# Engineering a nanobody against a PTS EIIB type-3 domain

The target was a PTS EIIB type-3 domain-containing protein from Bacilli.

Target sequence: MANILLCCNEGMSTSFLVKKMQEVADANGLKVKIWAVSEPKVDTESKEADVVLLGPQIAFMRDTIAERLGTRIPVQAINAEDFGRLNASKILKEGLMLIRKNREEKGE

Starting nanobody, numbered sequentially rather than by an antibody scheme: EVQLVESGGGQVETGGSLRLSCQASGSTSSIYLVAWFRQRPGKEREFVATIFIKDGFTTYGSSVKGRFTISRDNAKSTVYLQMNSLKPEDTAVYYCYAYSKSGESWGQGTQVTVSS

Folding the sequences together gives this model.
Amino acid sequence: MANILLCCNEGMSTSFLVKKMQEVADANGLKVKIWAVSEPKVDTESKEADVVLLGPQIAFMRDTIAERLGTRIPVQAINAEDFGRLNASKILKEGLMLIRKNREEKGE
Amino acid sequence: EVQLVESGGGQVETGGSLRLSCQASGSTSSIYLVAWFRQRPGKEREFVATIFIKDGFTTYGSSVKGRFTISRDNAKSTVYLQMNSLKPEDTAVYYCYAYSKSGESWGQGTQVTVSS
């Protein structure tokens, strides 16, 4: 099971992206949990996440958020073009690759 | 539900400009984003540009970045695609797309032809 947390700015819902990513995961038989929160909730919600993916509007906060969460889970901004075209397959794949890479670096 | 009508297509010489319009009607307050896609002859439909309605964030396909600008007029429920420095490879049917609370909506398309 891979737990993927999307984080966005206060003024934007990413529920549409969560839905499309879950559809891609289901179609490929992948066991994932995907949910989205606004930035003020990321510290609490990330405790149950394997990766945090940031909406491109708050990409500038990536380093600050990563420092607050420590080095236990990867934090990465979503590519703006992928986000704008709703490329759920690529975003999901990149999230899963970050989880795998982090687990490998930590000896699983 | 959301309906989309494109306009502004036509023929233009290489190096020229066109502005496409996409007027939305119906449940327009539920629209999260509006995008333009295009289908070149013999090719798959490809991404051109997106604007997110609430915060105005925009993004572009690599082949059009720097030449095309997406913008909006919320009062008119209209999104524009300003196309500058047009090339023959920009010849395509351009489709307006919206993603809203009720799902996806597509326009019927408008032809853009760039002559050499």
């Amino acid at each position: 099971m891979a737990n993927i947390l999307l984080c966005c700015n206060e003024g934007m819902s990413t529920s549409f992206l969560v839905k499309k990513m879950q559809e891609v995961a289901d179609a490929n038989g992948l066991k994932v949990k995907i949910w989205a929160v606004s930035e003020p909730k990321v510290d609490t919600e990330s405790k149950e996440a394997d990766v945090v993916l940031l909406g491109p509007q708050i990409a500038f906060m990536r380093d600050t958020i990563a420092e607050r969460l420590g080095t236990r889970i990867p934090v990465q901004a979503i590519n703006a073009e992928d986000f704008g075209r709703l490329n759920a397959s690529k975003i999901l794949k990149e999230g899963l690759m970050l989880i795998r890479k982090n687990r490998e670096e930590k000896g699983e | 539900e959301v309906q989309l009508v494109e306009s502004g297509g036509g023929q233009v010489e290489t190096g020229g400009s066109l502005r496409l319009s996409c007027q939305a009607s119906g449940s327009t307050s539920s629209i999260y984003l509006v995008a333009w896609f295009r289908q070149r002859p013999g090719k798959e439909r490809e991404f051109v540009a997106t604007i997110f309605i609430k915060d105005g964030f925009t993004t572009y396909g690599s082949s059009v970045k720097g030449r095309f600008t997406i913008s909006r007029d919320n009062a008119k429920s209209t999104v524009y695609l300003q196309m500058n420095s047009l090339k023959p490879e920009d010849t395509a049917v351009y489709y307006c797309y919206a993603y809203s609370k009720s799902g996806e909506s597509w326009g019927q398309g408008t032809q853009v032809t760039v002559s050499s």

All structures and binding outcomes here were predicted by a computer model, not measured.

## The aromatic contacts and the Gly84 backbone

The first variant put serine in place of Tyr32 in the binder's CDR1 and phenylalanine in place of Tyr99 in CDR3. Per the model, this probably impaired recognition severely. Both tyrosines had rested against the target's helical Phe16, and Tyr99 also met target Lys20 and Leu86. The variant could not be placed reliably, and the pair alone did not show which mutation mattered.

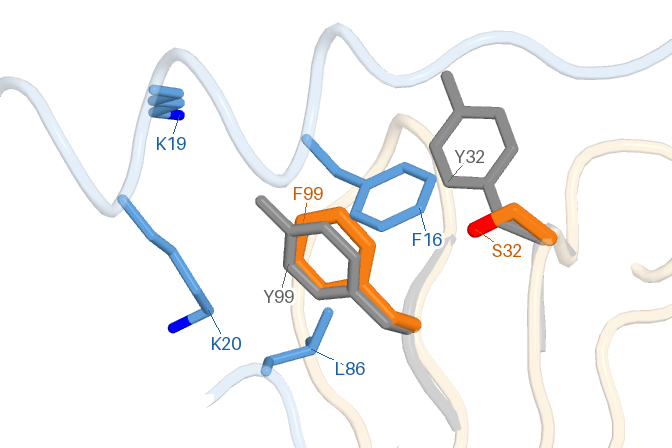
Serine for Tyr32 and phenylalanine for Tyr99 on the earlier pose, with old side chains gray, new ones orange, and target Phe16, Lys20 and Leu86 blue. Here and below, any dashes link polar atoms that lie close in one sampled model; the description keeps to bonds found in a majority of the models.

Introducing proline in place of Thr50 in CDR2 was predicted to lower binding sharply. The threonine had lain against target Gly84 and hydrogen-bonded to its backbone. Proline cannot donate a hydrogen bond and constrains its own backbone, and either property could explain why no dependable complex emerged.

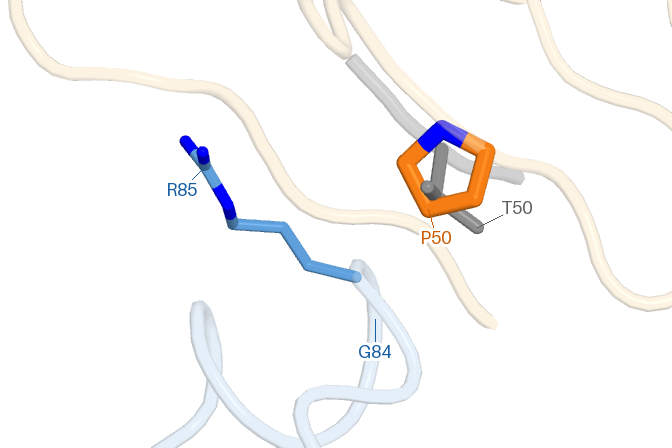
Proline in place of Thr50, beside target Gly84 and Arg85.

The variant with only phenylalanine in place of Tyr99 had far lower predicted affinity than the starting design. Although a ring remained available for target Phe16, Lys20 and Leu86, the binder's placement became uncertain. This implicated the tyrosine hydroxyl, though the contacts revealed no hydrogen bond to explain its importance.

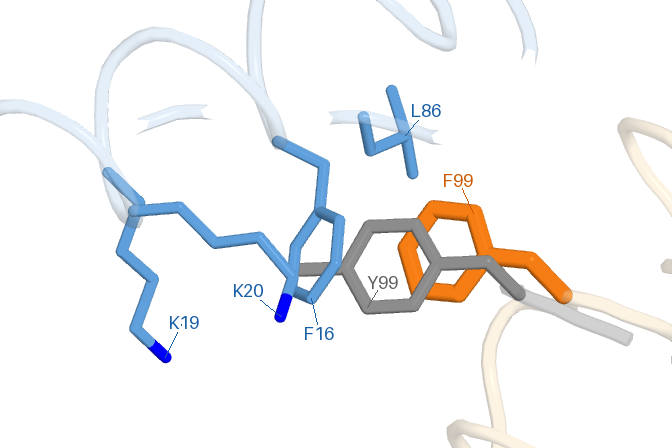
Phenylalanine in place of Tyr99, near target Phe16, Lys20 and Leu86.

When the binder took on asparagine in place of Thr50 and proline in place of Tyr99, its predicted engagement was greatly impaired. Neither the bond to target Gly84 nor the packing around target Phe16 could be assigned any longer. Both positions had already proved sensitive, so either mutation might have sufficed.

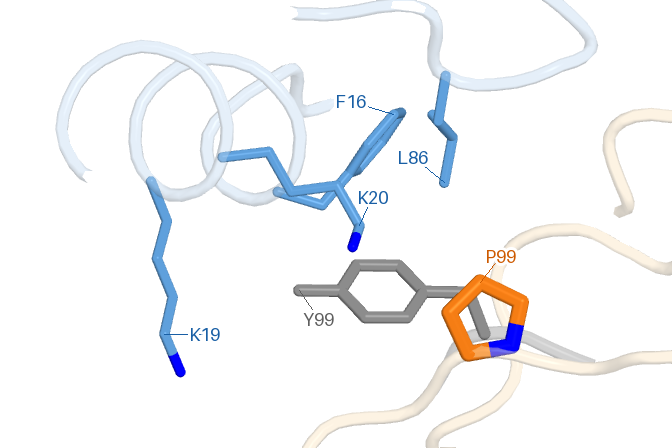
Proline in place of Tyr99 on the earlier pose, near target Phe16, Lys20 and Leu86.

According to the model, glutamate in place of Tyr32 with arginine in place of Tyr99 probably damaged recognition badly. Charged groups replaced both rings beside target Phe16, and no convincing arrangement remained. They were plausibly poor partners for a nonpolar surface, and arginine may also have repelled target Lys20.

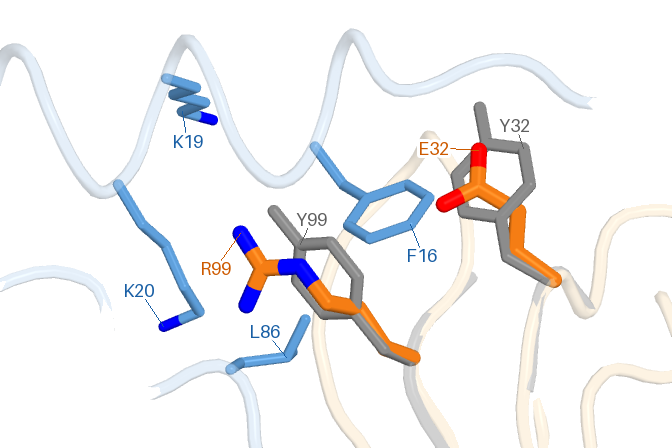
Glutamate for Tyr32 and arginine for Tyr99 on the earlier pose, near target Phe16 and Lys20.

## CDR2 and the surface around Met12 and Gln57

Placing asparagine in place of Asp55 in CDR2 lowered predicted binding steeply. The aspartate had touched target Met12 and hydrogen-bonded to target Gln57, both in loops. Asparagine kept the size and removed the charge, yet gave no reliable complex. Since it can also form hydrogen bonds, the contacts did not explain the loss.

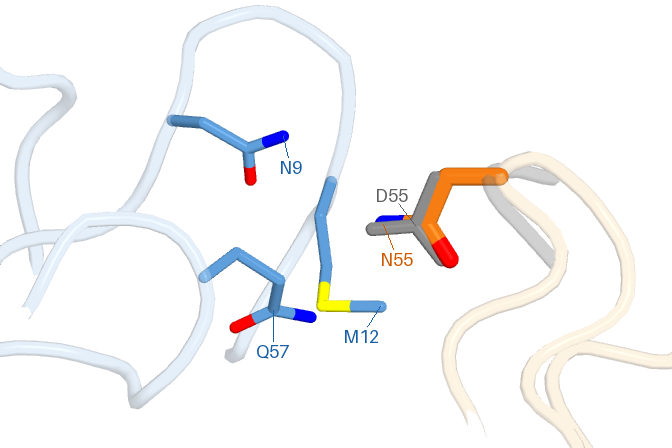
Asparagine in place of Asp55 on the earlier pose, near target Asn9, Met12 and Gln57.

The variant with prolines in place of Phe52 and Thr59 had far lower computed affinity than the starting design. Binder Phe52 had nestled among target Met12, Phe16, Phe83 and Gly84, while Thr59 hydrogen-bonded to the backbone of target Ala80. No clear binding mode survived, perhaps because the prolines removed these interactions or distorted CDR2.

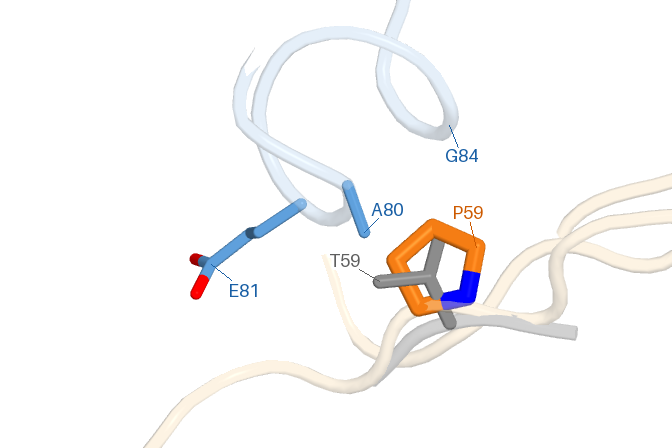
Proline in place of Thr59 on the earlier pose, near target Ala80, Glu81 and Gly84.

With leucine in place of Asp55, the binder's engagement was expected to be greatly impaired. Leucine might have suited target Met12, but its side chain could not hydrogen-bond to target Gln57. The lack of a trustworthy complex suggested that nonpolar contact was no substitute here.

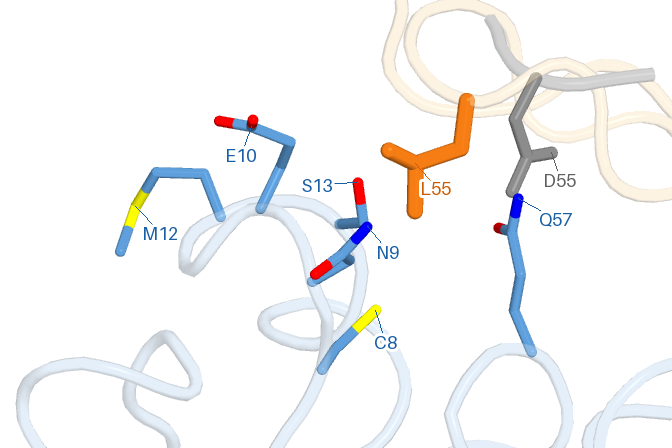
Leucine in place of Asp55, near target Asn9, Met12 and Gln57.

Per the model, tyrosine in place of Phe57 with isoleucine in place of Thr59 probably enhanced recognition. Tyr57 retained the contacts with target Pro56 and Gln57 and added Met12. Ile59 gave up the backbone hydrogen bond but stayed against target Ala80 and Gly84 and reached Phe83. Elsewhere, binder Leu33 gained target Phe16, while binder Phe52 lost target Gly84. Broader nonpolar packing may have outweighed the lost bond, though neither mutation was tested alone. Both were carried forward in the best design so far.

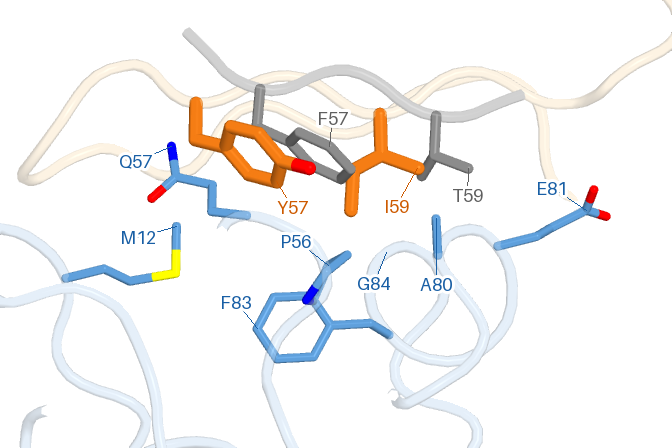
Tyrosine for Phe57 and isoleucine for Thr59, with target Met12, Pro56, Gln57, Ala80 and Phe83.

Introducing serine in place of Asp55 and leucine in place of CDR3's Tyr97 was predicted to lower binding. In the best design so far, Asp55 only grazed target Gly11, Met12 and Gln57, and Tyr97 brushed target Leu86. Neither replacement kept a consistent contact, so these marginal interactions may have had some value.

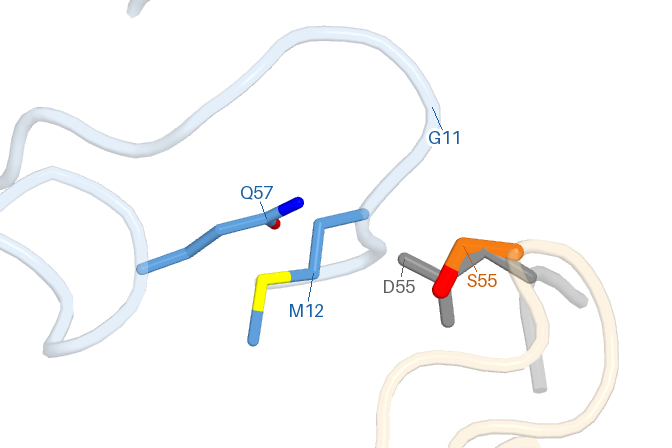
Serine in place of Asp55, near target Gly11, Met12 and Gln57.

The variant with glutamate in place of Asp55 and tryptophan in place of Tyr99 had far lower modelled affinity than the best design so far. Its position on the target was unresolved. Both side chains had grown, so crowding near target Gln57 or around target Phe16 and Leu86 was a possible cause.

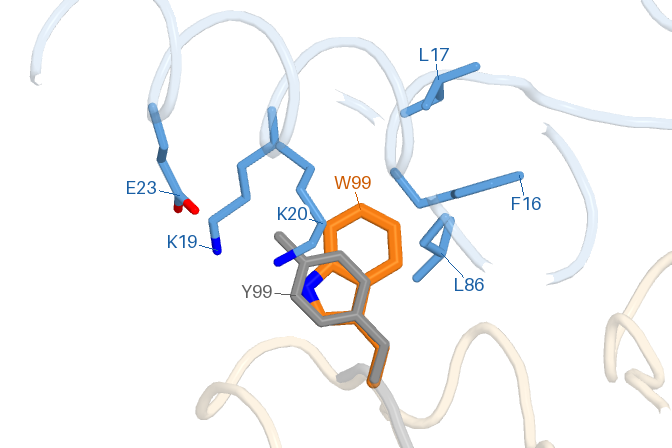
Tryptophan in place of Tyr99 on the earlier pose, near target Phe16, Lys20 and Leu86.

When the binder again took on asparagine in place of Asp55, its predicted engagement was enhanced. Asn55 hydrogen-bonded to target Gln57, which the aspartate had only skimmed, and it was retained. The same mutation had fared very badly in the starting design, so its value depended on context. Tyr57 and Ile59 may have seated the loop in a way that favored the amide.

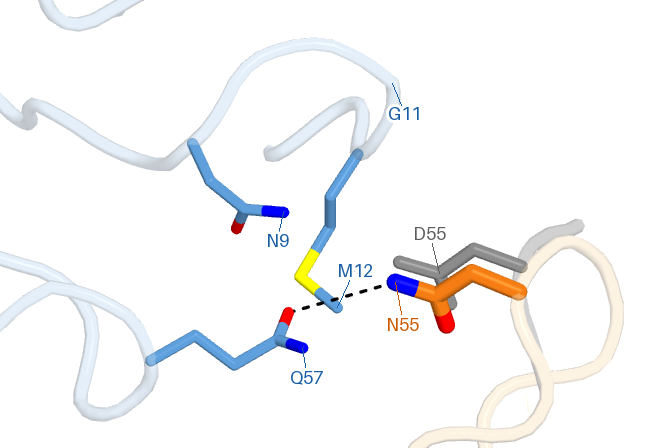
Asparagine in place of Asp55, with target Gly11, Met12 and Gln57.

## The helical surface and its neighboring loops

By the model's estimate, phenylalanine in place of Tyr57 with glutamine in place of CDR3's Glu104 probably impaired recognition severely. One mutation removed a hydroxyl from the ring lying against target Met12, Pro56 and Gln57. The other removed the charge that formed a salt bridge with target Lys20. No reliable complex remained, and the two effects could not be separated.

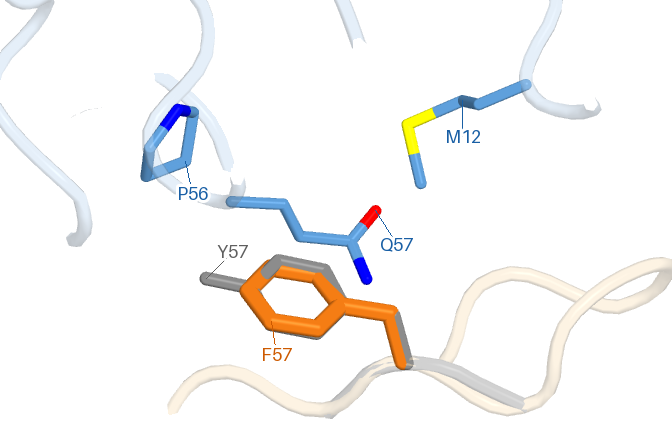
Phenylalanine in place of Tyr57 on the earlier pose, near target Met12, Pro56 and Gln57.

Introducing histidine in place of Tyr32 and methionine in place of Thr50 lowered computed binding drastically. Histidine offered target Phe16 a smaller, more polar ring, while methionine brought extra bulk and no hydroxyl to target Gly84. Either could have left the binder without a settled orientation.

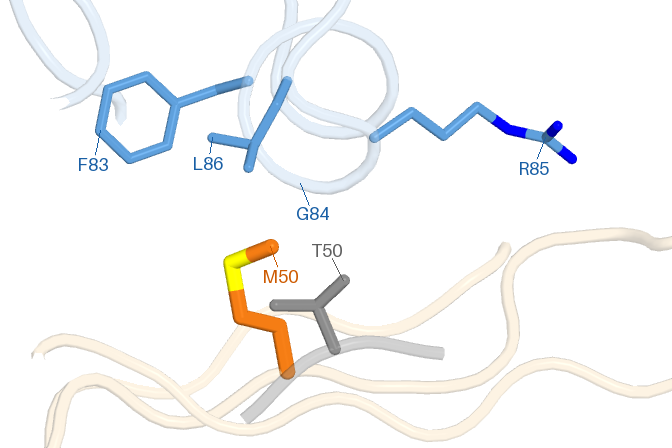
Methionine in place of Thr50, beside target Phe83, Gly84, Arg85 and Leu86.

The variant with valine in place of Phe52 and tryptophan in place of Glu104 had far lower predicted affinity than the best design so far. It could not be positioned with confidence. Valine was probably too short to span target Met12, Phe16 and Phe83, and tryptophan could not form the salt bridge with target Lys20.

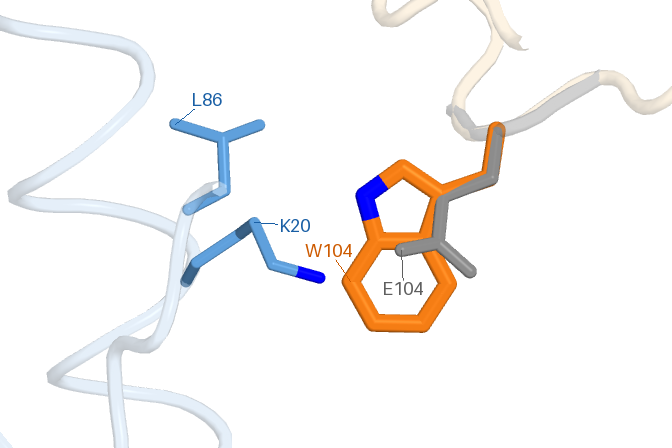
Tryptophan in place of Glu104 on the earlier pose, near target Lys20 and Leu86.

With glycine in place of Tyr57, the binder's expected engagement was greatly impaired. Removing the side chain left nothing at this position to cover target Met12, Pro56 and Gln57, and no credible complex was found. Lost packing was the likely cause, perhaps compounded by a more flexible backbone.

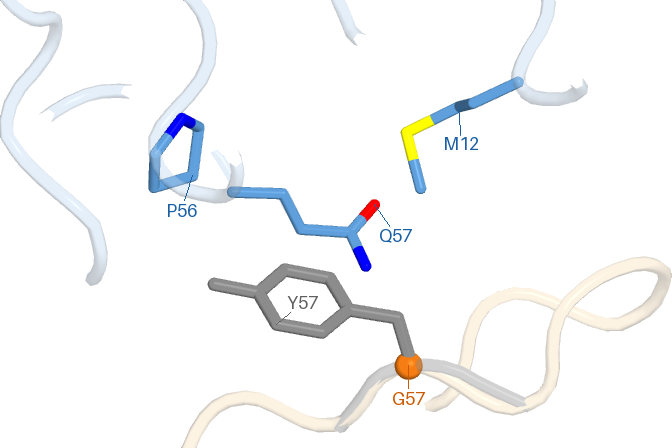
Glycine in place of Tyr57 on the earlier pose, near target Met12, Pro56 and Gln57.

Per the model, methionine in place of Leu33 with isoleucine in place of Val34, both in CDR1, probably enhanced recognition. Met33 kept leucine's contact with target Leu86 but lost Phe16, and binder position 34 made no lasting target contact before or after. Binder Phe52 regained target Gly84. Subtle repacking was possible, but the contacts did not clearly explain the gain. Both mutations joined the best design so far.

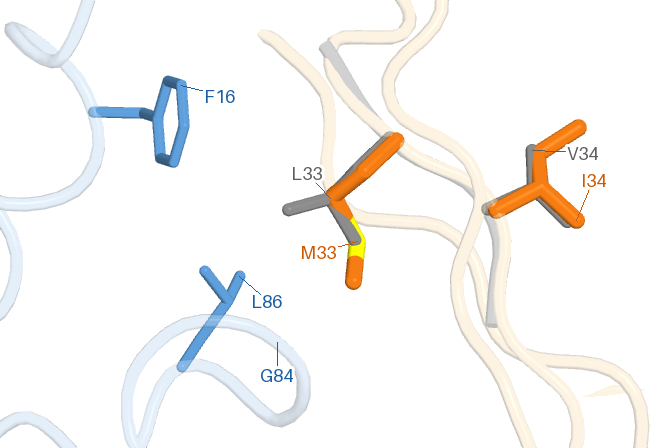
Methionine for Leu33 and isoleucine for Val34, with target Phe16, Gly84 and Leu86.

Introducing asparagine in place of Ile59 and aspartate in place of Tyr97 was predicted to lower binding sharply. Ile59 had covered target Ala80, Phe83 and Gly84, while Tyr97 lightly touched target Lys20 and Leu86. The binding mode became uncertain, possibly because burying polar groups against largely nonpolar surfaces is costly.

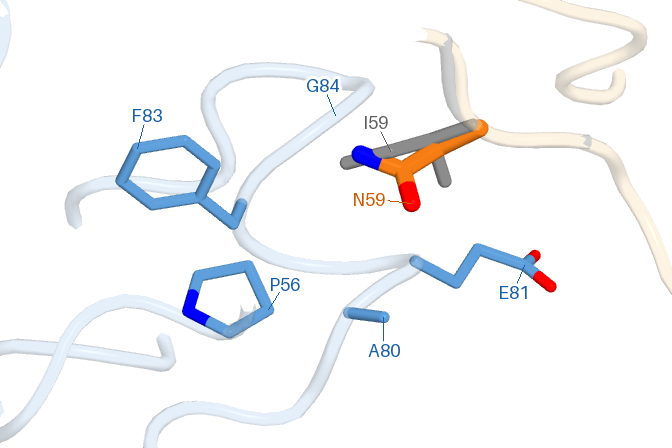
Asparagine in place of Ile59 on the earlier pose, near target Ala80, Phe83 and Gly84.

The variant with histidine in place of Tyr57 had far lower modelled affinity than the best design so far. The binder adopted a different pose, in which His57 had no stable target partner. The smaller, more polar ring apparently could not replace tyrosine against target Met12, Pro56 and Gln57.

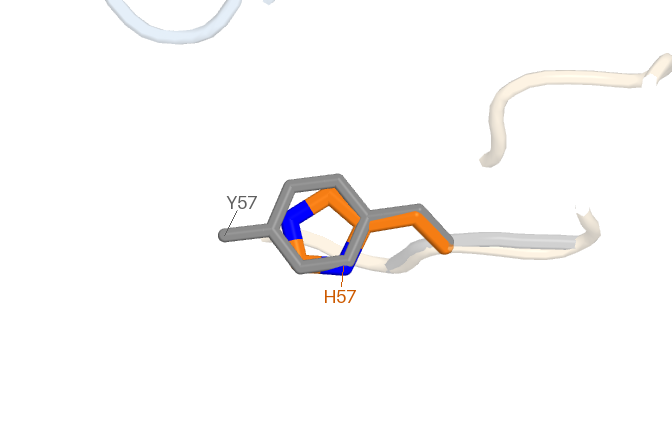
Histidine in place of Tyr57, with the old binder laid onto the new pose and no target residue near enough to draw.

## The whole interface

The best design overall carried Met33, Ile34, Asn55, Tyr57 and Ile59. It was predicted to bind far better than the starting nanobody, with a confidently modelled interface.

Final sequence: EVQLVESGGGQVETGGSLRLSCQASGSTSSIYMIAWFRQRPGKEREFVATIFIKNGYTIYGSSVKGRFTISRDNAKSTVYLQMNSLKPEDTAVYYCYAYSKSGESWGQGTQVTVSS

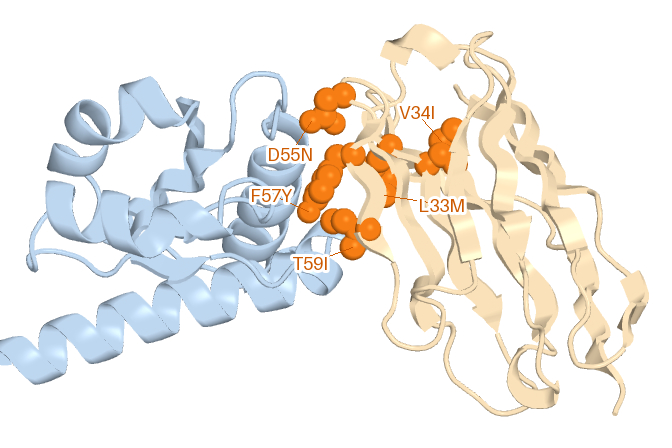
The final complex, with the target pale blue, the binder pale orange and side chains that differ from the start as orange spheres.

The predictions favored a binder that covered the target's nonpolar surface with aromatic rings: Tyr32 and Tyr99 against target Phe16, Phe52 among target Met12, Phe16 and Phe83, and Tyr57 over target Met12, Pro56 and Gln57. Hydrophobic Ile59 and Met33, each introduced as part of a pair, met target Phe83 and Leu86 respectively. The binder's framework residues Phe37 and Phe47 lay against target Arg85 but were never varied.

The favored polar contacts were binder Thr50 to the backbone of target Gly84, binder Glu104 to target Lys20, and binder Asn55 to target Gln57, the last only once Tyr57 and Ile59 were present.

Single mutations argued against removing the hydroxyl of binder Tyr99, shrinking Tyr57 to glycine or histidine, or placing proline at position 50 or leucine at 55. Paired mutations suggested, less certainly, that a binder should also avoid losing Tyr32, Phe52 or the charge of Glu104, or making position 59 polar.